Researcher: The target is a DUF952 domain-containing protein from Chloroflexota: MFHLCTIDAWNHAQLAGSYQADSLHTEGFIHCSTNEQWPHVRRARFAGRDDLVLLAIDPELLRWPVVWEPGGEGNQVFPHVYGPLNLDAVISVQILPT

The starting antibody Fv, numbered sequentially along each chain (H: marks heavy, L: light, and target residues have no prefix): VH: QVQLVQSGAEVKKPGSSVKVSCKASGGEYSFSRNIYSWVRQAPGQGLEWMGGIRLIYGTTNYAQKFQGRVTITADESTSTAYMELSSLRSEDTAVYYCARDGFFIPFGVWGQGTTVTVSS VL: DIQMTQSPSSVSTSVGDRVTITCRASQDIVHMLAWYQQKPGKAPKLLIYDASKLASGVPSRFSGSGSGTDFTLTISTLQPEDFATYYCQQAWSDPLTFGGGTKVDIK

Computed backbone of the complex, before any changes:
Amino acid sequence: MFHLCTIDAWNHAQLAGSYQADSLHTEGFIHCSTNEQWPHVRRARFAGRDDLVLLAIDPELLRWPVVWEPGGEGNQVFPHVYGPLNLDAVISVQILPT
Amino acid sequence: QVQLVQSGAEVKKPGSSVKVSCKASGGEYSFSRNIYSWVRQAPGQGLEWMGGIRLIYGTTNYAQKFQGRVTITADESTSTAYMELSSLRSEDTAVYYCARDGFFIPFGVWGQGTTVTVSS
Amino acid sequence: DIQMTQSPSSVSTSVGDRVTITCRASQDIVHMLAWYQQKPGKAPKLLIYDASKLASGVPSRFSGSGSGTDFTLTISTLQPEDFATYYCQQAWSDPLTFGGGTKVDIK
Repeated sequence: MFHLCTIDAWNHAQLAGSYQADSLHTEGFIHCSTNEQWPHVRRARFAGRDDLVLLAIDPELLRWPVVWEPGGEGNQVFPHVYGPLNLDAVISVQILPT
Repeated sequence: QVQLVQSGAEVKKPGSSVKVSCKASGGEYSFSRNIYSWVRQAPGQGLEWMGGIRLIYGTTNYAQKFQGRVTITADESTSTAYMELSSLRSEDTAVYYCARDGFFIPFGVWGQGTTVTVSS
Repeated sequence: DIQMTQSPSSVSTSVGDRVTITCRASQDIVHMLAWYQQKPGKAPKLLIYDASKLASGVPSRFSGSGSGTDFTLTISTLQPEDFATYYCQQAWSDPLTFGGGTKVDIK
């Protein structure tokens, strides 16, 4: 399971001890993607960014539930995390090409 | 099976505009949940992406080369996408294709193409 | 913009030959590369997406490989219906860009 964020947001999460996206406060969950979904989400929602990282997440290590819900594009469901990401569930971080 | 049917060939004078239609028909997917792109091909040349529309967000994106001259729109009631190119030049003579971008599979369905000839 | 450099620009070949076409991106595009076949007077047809995934109905003699900046389309045993022009296309960032094409002609 994967999440796109800025390197600044990830650095802040490491200092704070957990990751919280703005969507957690505005929508009640954090937007995540499958390995097949995240490149298309990047292209659609993060065009022109040069500061993105990809978090790989083991959902078995998450403290908050994952709910698979429609994400708007196509007839697809996306994984949503209904709470902050505990950092030990993040198994890798990749700096993405611009 | 989804089909994309485009409007017929057009002959235009320099400085005028052209509006090409692309009607989606058949298939099981909602028109409003798809992404439609426009690609052109000048005679004897390669393929060039012009822009696309993401209907679910109501957003468009254009190649910088065409920014300010191209407008991509859609009419959900008729399941039709449109591309309008203004201030036509002789170098805009090309075949114009619409293509549907399925979320994972880029440009899996193409229209038949519309020939636009710009001549004085 | 991401430039796609395709080579060779043409190849003269025979039925039964192995044909290899290369495509190089001007920057890392991960695996977001597609290959299309186009015959004269026809729209392009998708062959390969995500660098290596075969589109529905495409014969297994077509294969794609590569990641990052360097990509390859291979036709293992050329058939008469495979004489066409082939294009690569990056799907990583807008504007989407195509290679210059490779014309595969009968020798």

Modeller: All structures and binding effects here are computed, and none is measured.

Researcher: If H:R54K and H:F103Y were made together, would the antibody lose grip on the target?

Modeller: No, its predicted grip stays about the same. In CDR-H2, the arginine sits near the like-charged R43, while lysine hydrogen-bonds to that residue's backbone. In CDR-H3, tyrosine keeps the backbone hydrogen bond to H40 and the contact with E73, but trades packing on H40, V41 and F78 for A44. The starting design remains the reference.

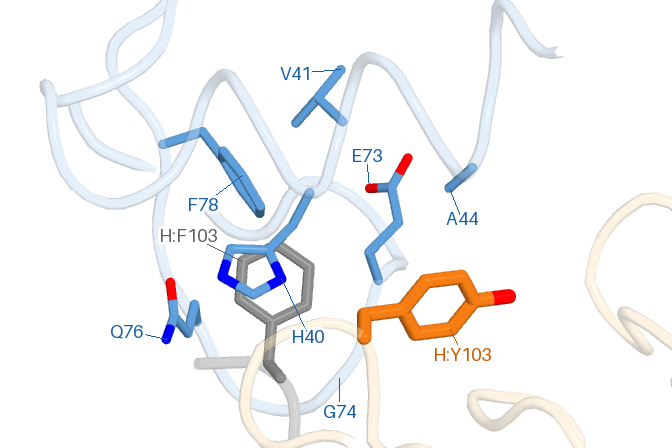
H:F103Y beside H40, V41, A44, E73 and F78, with the old side chain gray, the new one orange and target residues blue. Dashes in these pictures mark polar contacts in a single prediction; the discussion ignores those that don't recur across predictions.

Researcher: Does binding survive L:D94E intact?

Modeller: Yes, it is predicted to be essentially intact. This CDR-L3 aspartate only grazes R43, and the longer glutamate merely brushes R43 and A47. Keeping the charge at so marginal a contact seems to change little. The edit is not kept.

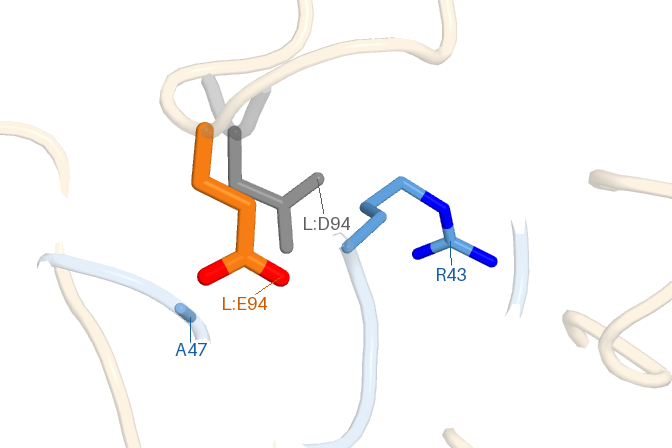
L:D94E with target residues R43 and A47.

Researcher: Any binding penalty from L:W92E?

Modeller: Yes, a predicted penalty, so it is dropped. The CDR-L3 tryptophan lies against W38, R42 and P97 and hydrogen-bonds to R42 and the T98 backbone. Glutamate offers just a salt bridge to R42, and L:Q27, L:D28 and L:S93 lose contacts too. A charge pair apparently cannot replace that broad ring.

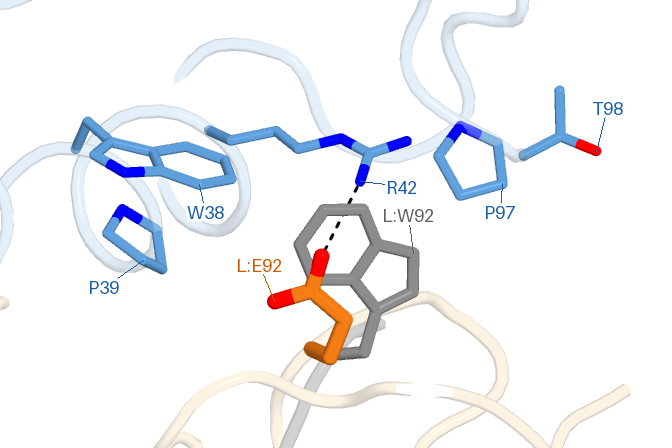
L:W92E among W38, P39, R42, P97 and T98.

Researcher: Estimate whether L:S93N improves, impairs or maintains binding.

Modeller: It likely improves predicted binding. The CDR-L3 serine hydrogen-bonds to R42. Asparagine keeps that bond and adds one to the T98 backbone, plausibly because its amide reaches further. H:R33 also gains a bond to the G74 backbone. This becomes the reference.

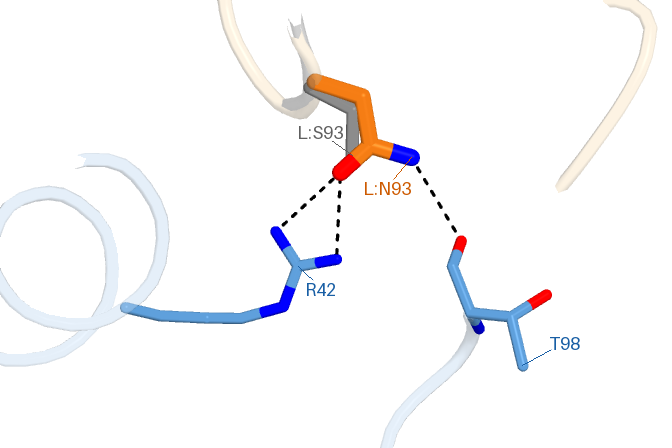
L:S93N with R42 and T98.

Researcher: Do H:R54Q and L:W92Y together weaken binding?

Modeller: Yes, in the prediction they do. In this reference H:R54 packs on A44 and forms a salt bridge with E73, whereas neutral glutamine hardly reaches A44. Tyrosine at L:92 still engages R42 and P97 but loses W38. Either loss could be responsible, and neither edit is kept.

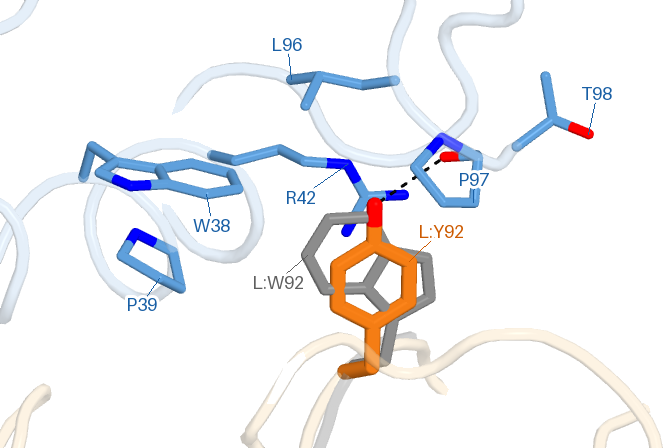
L:W92Y with W38, R42, P97 and T98.

Researcher: Are H:Y29F and H:Y57F tolerated without loss of affinity?

Modeller: Yes, with predicted affinity about unchanged. Each removes a hydroxyl. H:29, in CDR-H1, lets go of N75. H:57, in CDR-H2, loses its hydrogen bond to R45 but rests against R45 and E73. Neither hydroxyl looks essential, and the reference stands.

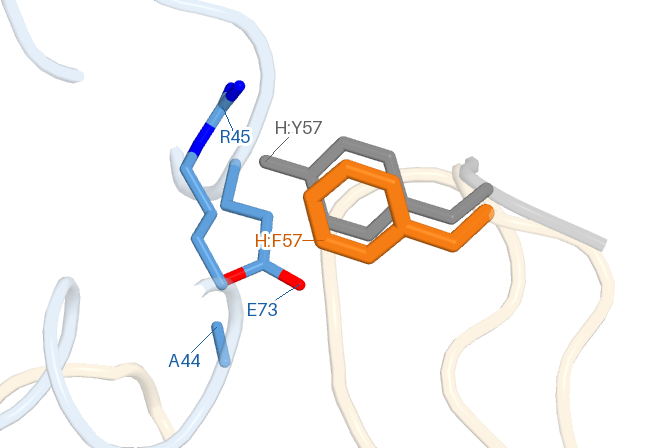
H:Y57F beside A44, R45 and E73.

Researcher: Would an H:Y29D variant lose grip on the target?

Modeller: No, the modelled grip is much the same. Tyrosine leans on N75, which aspartate scarcely meets, and H:R33 loses a bond to G74. Together with the previous step, this suggests H:29 contributes little. The edit is left out.

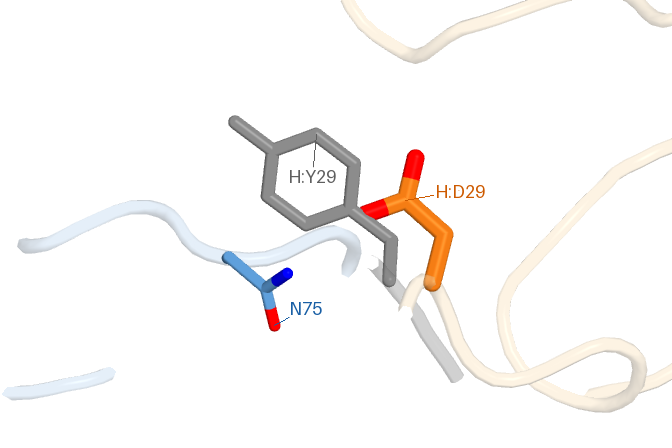
H:Y29D next to N75.

Researcher: Does binding survive H:R33S, H:R54K and L:W92Y intact?

Modeller: No, it is predicted to weaken. Serine in CDR-H1 loses the arginine's hydrogen bonds to the G74 backbone. Lysine at H:54 bonds to the R43 backbone but gives up A44 and E73, and tyrosine at L:92 holds only R42. Both variants carrying L:W92Y fare worse, which hints that the larger ring matters, though neither isolates it. The reference is unchanged.

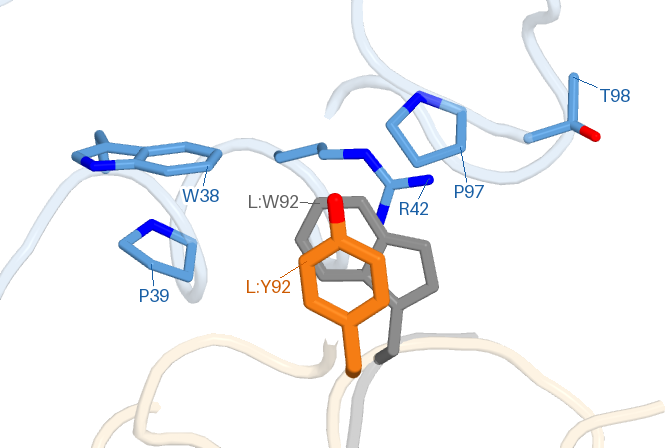
L:W92Y amid W38, P39, R42, P97 and T98.

Researcher: Any binding penalty from H:D101E with L:H31F?

Modeller: None; the prediction is a bonus. In CDR-H3, glutamate preserves the aspartate's salt bridge with R43. In CDR-L1, histidine only skims P39, while phenylalanine packs on both P39 and E36. H:F103 also gains V41 and A44, and L:D50 bonds to H40. Fuller packing along this target helix may explain the gain, but the credit cannot be divided. Both edits enter the reference.

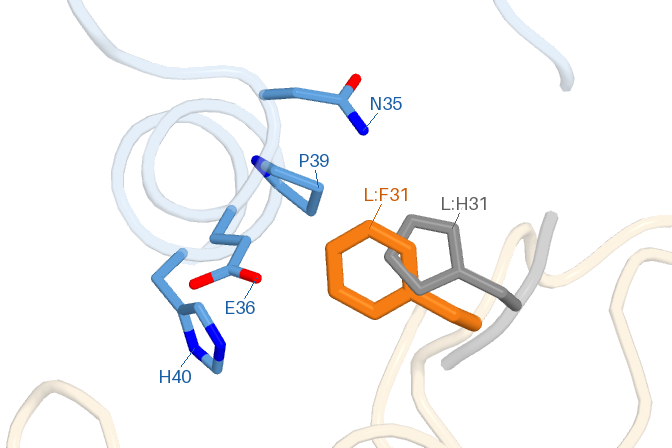
L:H31F with N35, E36, P39 and H40.

Researcher: Would you expect L:K53P to improve, impair or maintain binding?

Modeller: I expect it to impair binding. The CDR-L2 lysine forms a salt bridge with E36, while proline makes no lasting contact, and L:F31 slips off E36 too. Losing the charge pair is a plausible cause, though proline may also constrain the loop. The lysine stays.

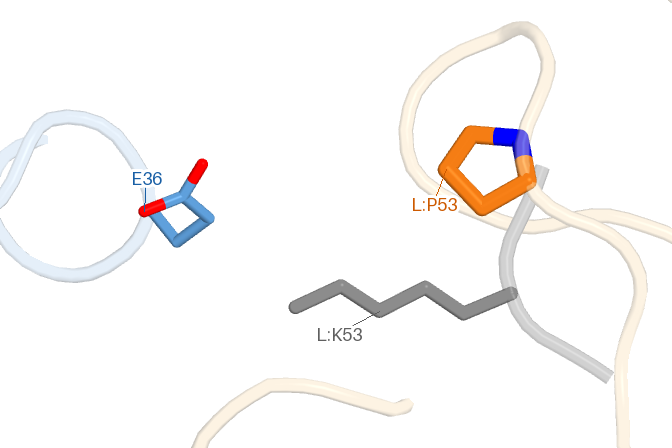
L:K53P and target residue E36.

Researcher: Do H:R33P and H:E101S weaken binding?

Modeller: Yes, the pair is predicted to. H:R33 now hydrogen-bonds to the G72 backbone, and H:E101 pairs with R43. Neither proline nor serine keeps a steady hold on the target. Two polar anchors vanish at once, so their separate costs are unknown. Both edits are discarded.

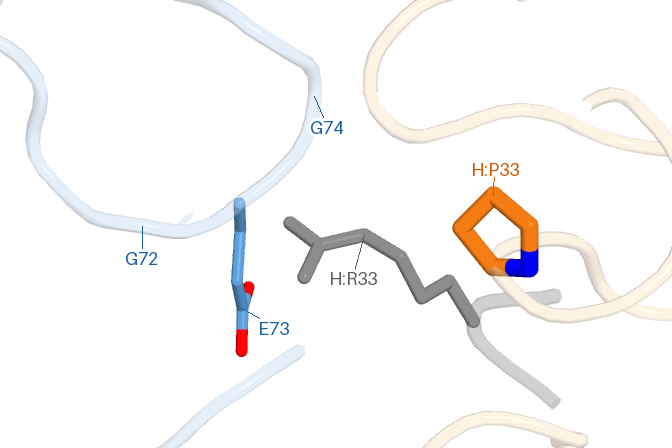
H:R33P near G72, E73 and G74.

Researcher: Is H:E101Y plus L:W92E tolerated without loss of affinity?

Modeller: No, predicted affinity falls sharply. Tyrosine packs on R43 but cannot replace the salt bridge. Glutamate at L:92 again swaps broad packing for a charge pair with R42, and the bridge from L:K53 to E36 disappears. The drop exceeds that for L:W92E alone on the starting design, suggesting the acid at H:101 matters too. The reference holds.

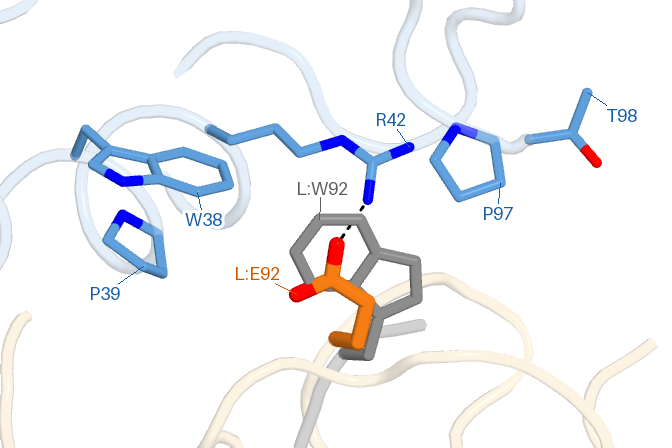
L:W92E with W38, P39, R42, P97 and T98.

Researcher: If H:F104D, H:P106Y and L:N93S were made, would the antibody lose grip?

Modeller: Yes, its predicted grip loosens greatly. In CDR-H3, H:F104 covers Q37, H40 and Q76, whereas aspartate only hydrogen-bonds to Q76. H:P106 has no stable contact, and tyrosine there just grazes H40. Serine at L:93 keeps the bonds to R42 and T98 here, so those bonds may not fully explain asparagine's earlier advantage. Putting a charge in place of a packed ring is a likely cost, but the loop may also miss its proline. None is kept.

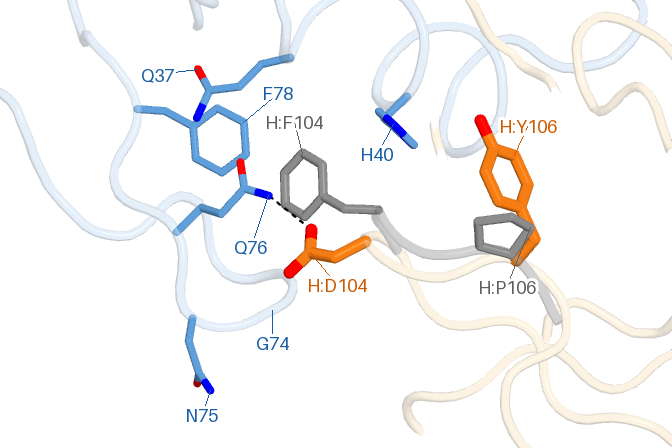
H:F104D and H:P106Y with Q37, H40, Q76 and F78.

Researcher: Does binding survive H:F103L intact?

Modeller: No, the model has it weakening severely. Phenylalanine packs among H40, V41, A44 and E73. Leucine keeps H40, including the backbone bond, but shifts to Q76 and F78, and L:D50 loses its bond to H40. Since tyrosine was tolerated in the first step, alongside H:R54K, this site seems to want a flat aromatic ring. Phenylalanine stays.

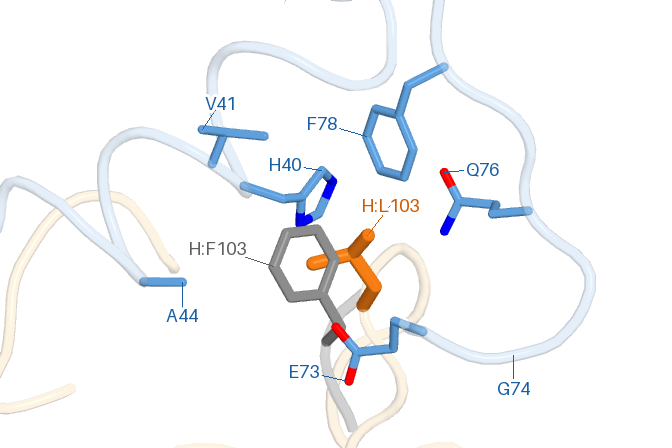
H:F103L among H40, V41, A44, E73, Q76 and F78.

Researcher: Any binding penalty from H:F104M, L:A91L and L:D94E together?

Modeller: None; binding is predicted to benefit. Methionine gives up Q37 but keeps H40 and Q76, and neighbouring H:F103 gains Q76 and F78. In CDR-L3, leucine packs against R43, which alanine hardly reached. L:D94 has a salt bridge to R43 in this reference, and glutamate loses it. Better nonpolar fit may outweigh that loss, though no edit can take sole credit. All three join the reference.

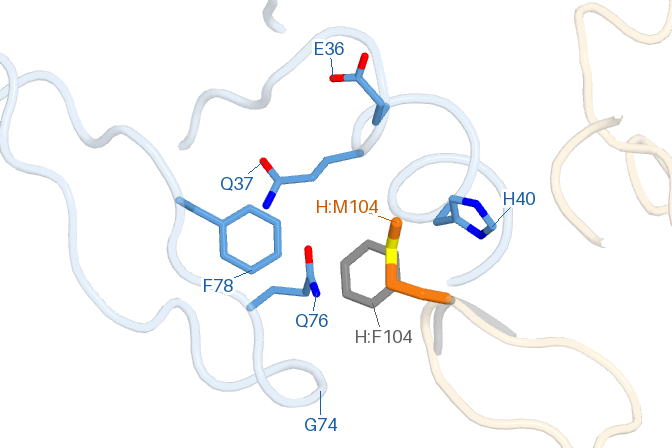
H:F104M with Q37, H40, Q76 and F78.

Researcher: Estimate whether H:Y57K with L:D28E improves, impairs or maintains binding.

Modeller: It likely maintains predicted binding. H:Y57 packs on A44 and hydrogen-bonds to E73, while lysine only brushes A44. In CDR-L1, either acid at L:28 rests on P97. L:E94 gains a salt bridge to R43, which might offset the lost tyrosine contacts. The pair is not adopted.

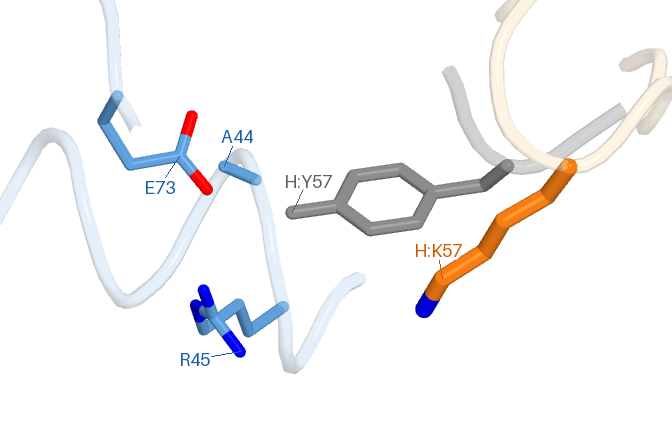
H:Y57K with A44, R45 and E73.

Researcher: Does L:D50L weaken binding?

Modeller: Yes, by a large predicted margin. The CDR-L2 aspartate both hydrogen-bonds to H40 and packs against it. Leucine cannot make that side-chain bond and lies against E36 instead, while H:M104 loses H40 and L:F31 loses E36. The histidine appears to need a polar partner here, so the aspartate stays.

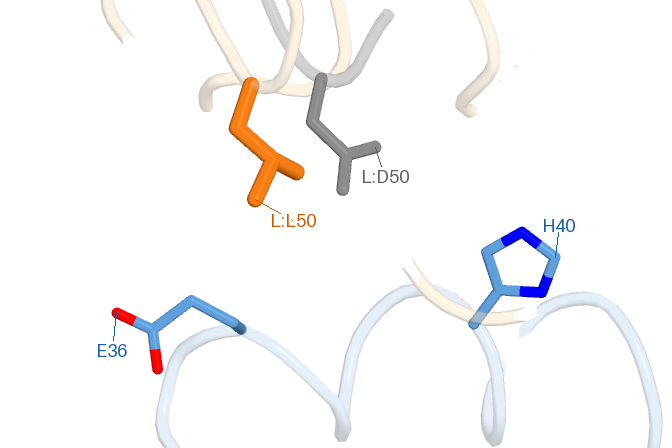
L:D50L with E36 and H40.

Researcher: Which design comes out best overall?

Modeller: The one carrying H:D101E, H:F104M, L:H31F, L:A91L, L:S93N and L:D94E. It is predicted to bind far better than the start, and its modelled interface is confident.

Its sequence is: VH: QVQLVQSGAEVKKPGSSVKVSCKASGGEYSFSRNIYSWVRQAPGQGLEWMGGIRLIYGTTNYAQKFQGRVTITADESTSTAYMELSSLRSEDTAVYYCAREGFMIPFGVWGQGTTVTVSS VL: DIQMTQSPSSVSTSVGDRVTITCRASQDIVFMLAWYQQKPGKAPKLLIYDASKLASGVPSRFSGSGSGTDFTLTISTLQPEDFATYYCQQLWNEPLTFGGGTKVDIK

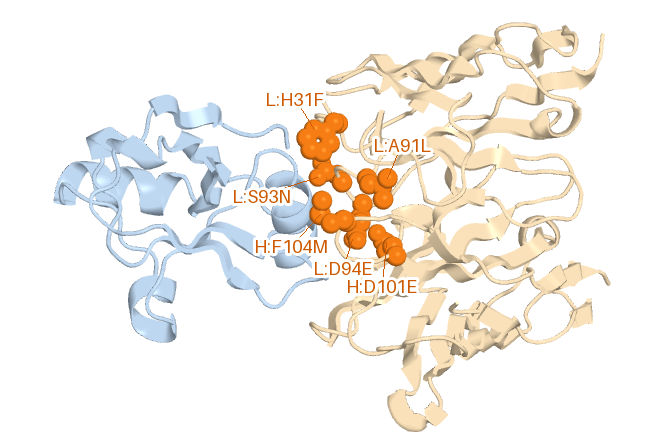
The whole final complex, target pale blue and binder pale orange, with side chains that differ from the start as orange spheres.

Researcher: What does this target want from a binder?

Modeller: The predictions favor a close fit around the helix from Q37 to R45. The clearest preferences, each seen through a single edit, are an aromatic ring at H:103 beside H40 and A44, tryptophan at L:92 across W38, R42 and P97, aspartate at L:50 for H40, lysine at L:53 near E36, and asparagine at L:93 for R42.

Combined edits give less certain support for an acid at H:101 facing R43, and for nonpolar side chains at H:104 against H40 and Q76, at L:31 against E36 and P39, and at L:91 against R43. H:29, H:57 and L:94 look more forgiving.

The predictions argue against trading packed rings for acids, even when a new salt bridge or hydrogen bond forms. They also argue against leucine at H:103 or L:50, and against removing the polar partners of E36, H40 and R43.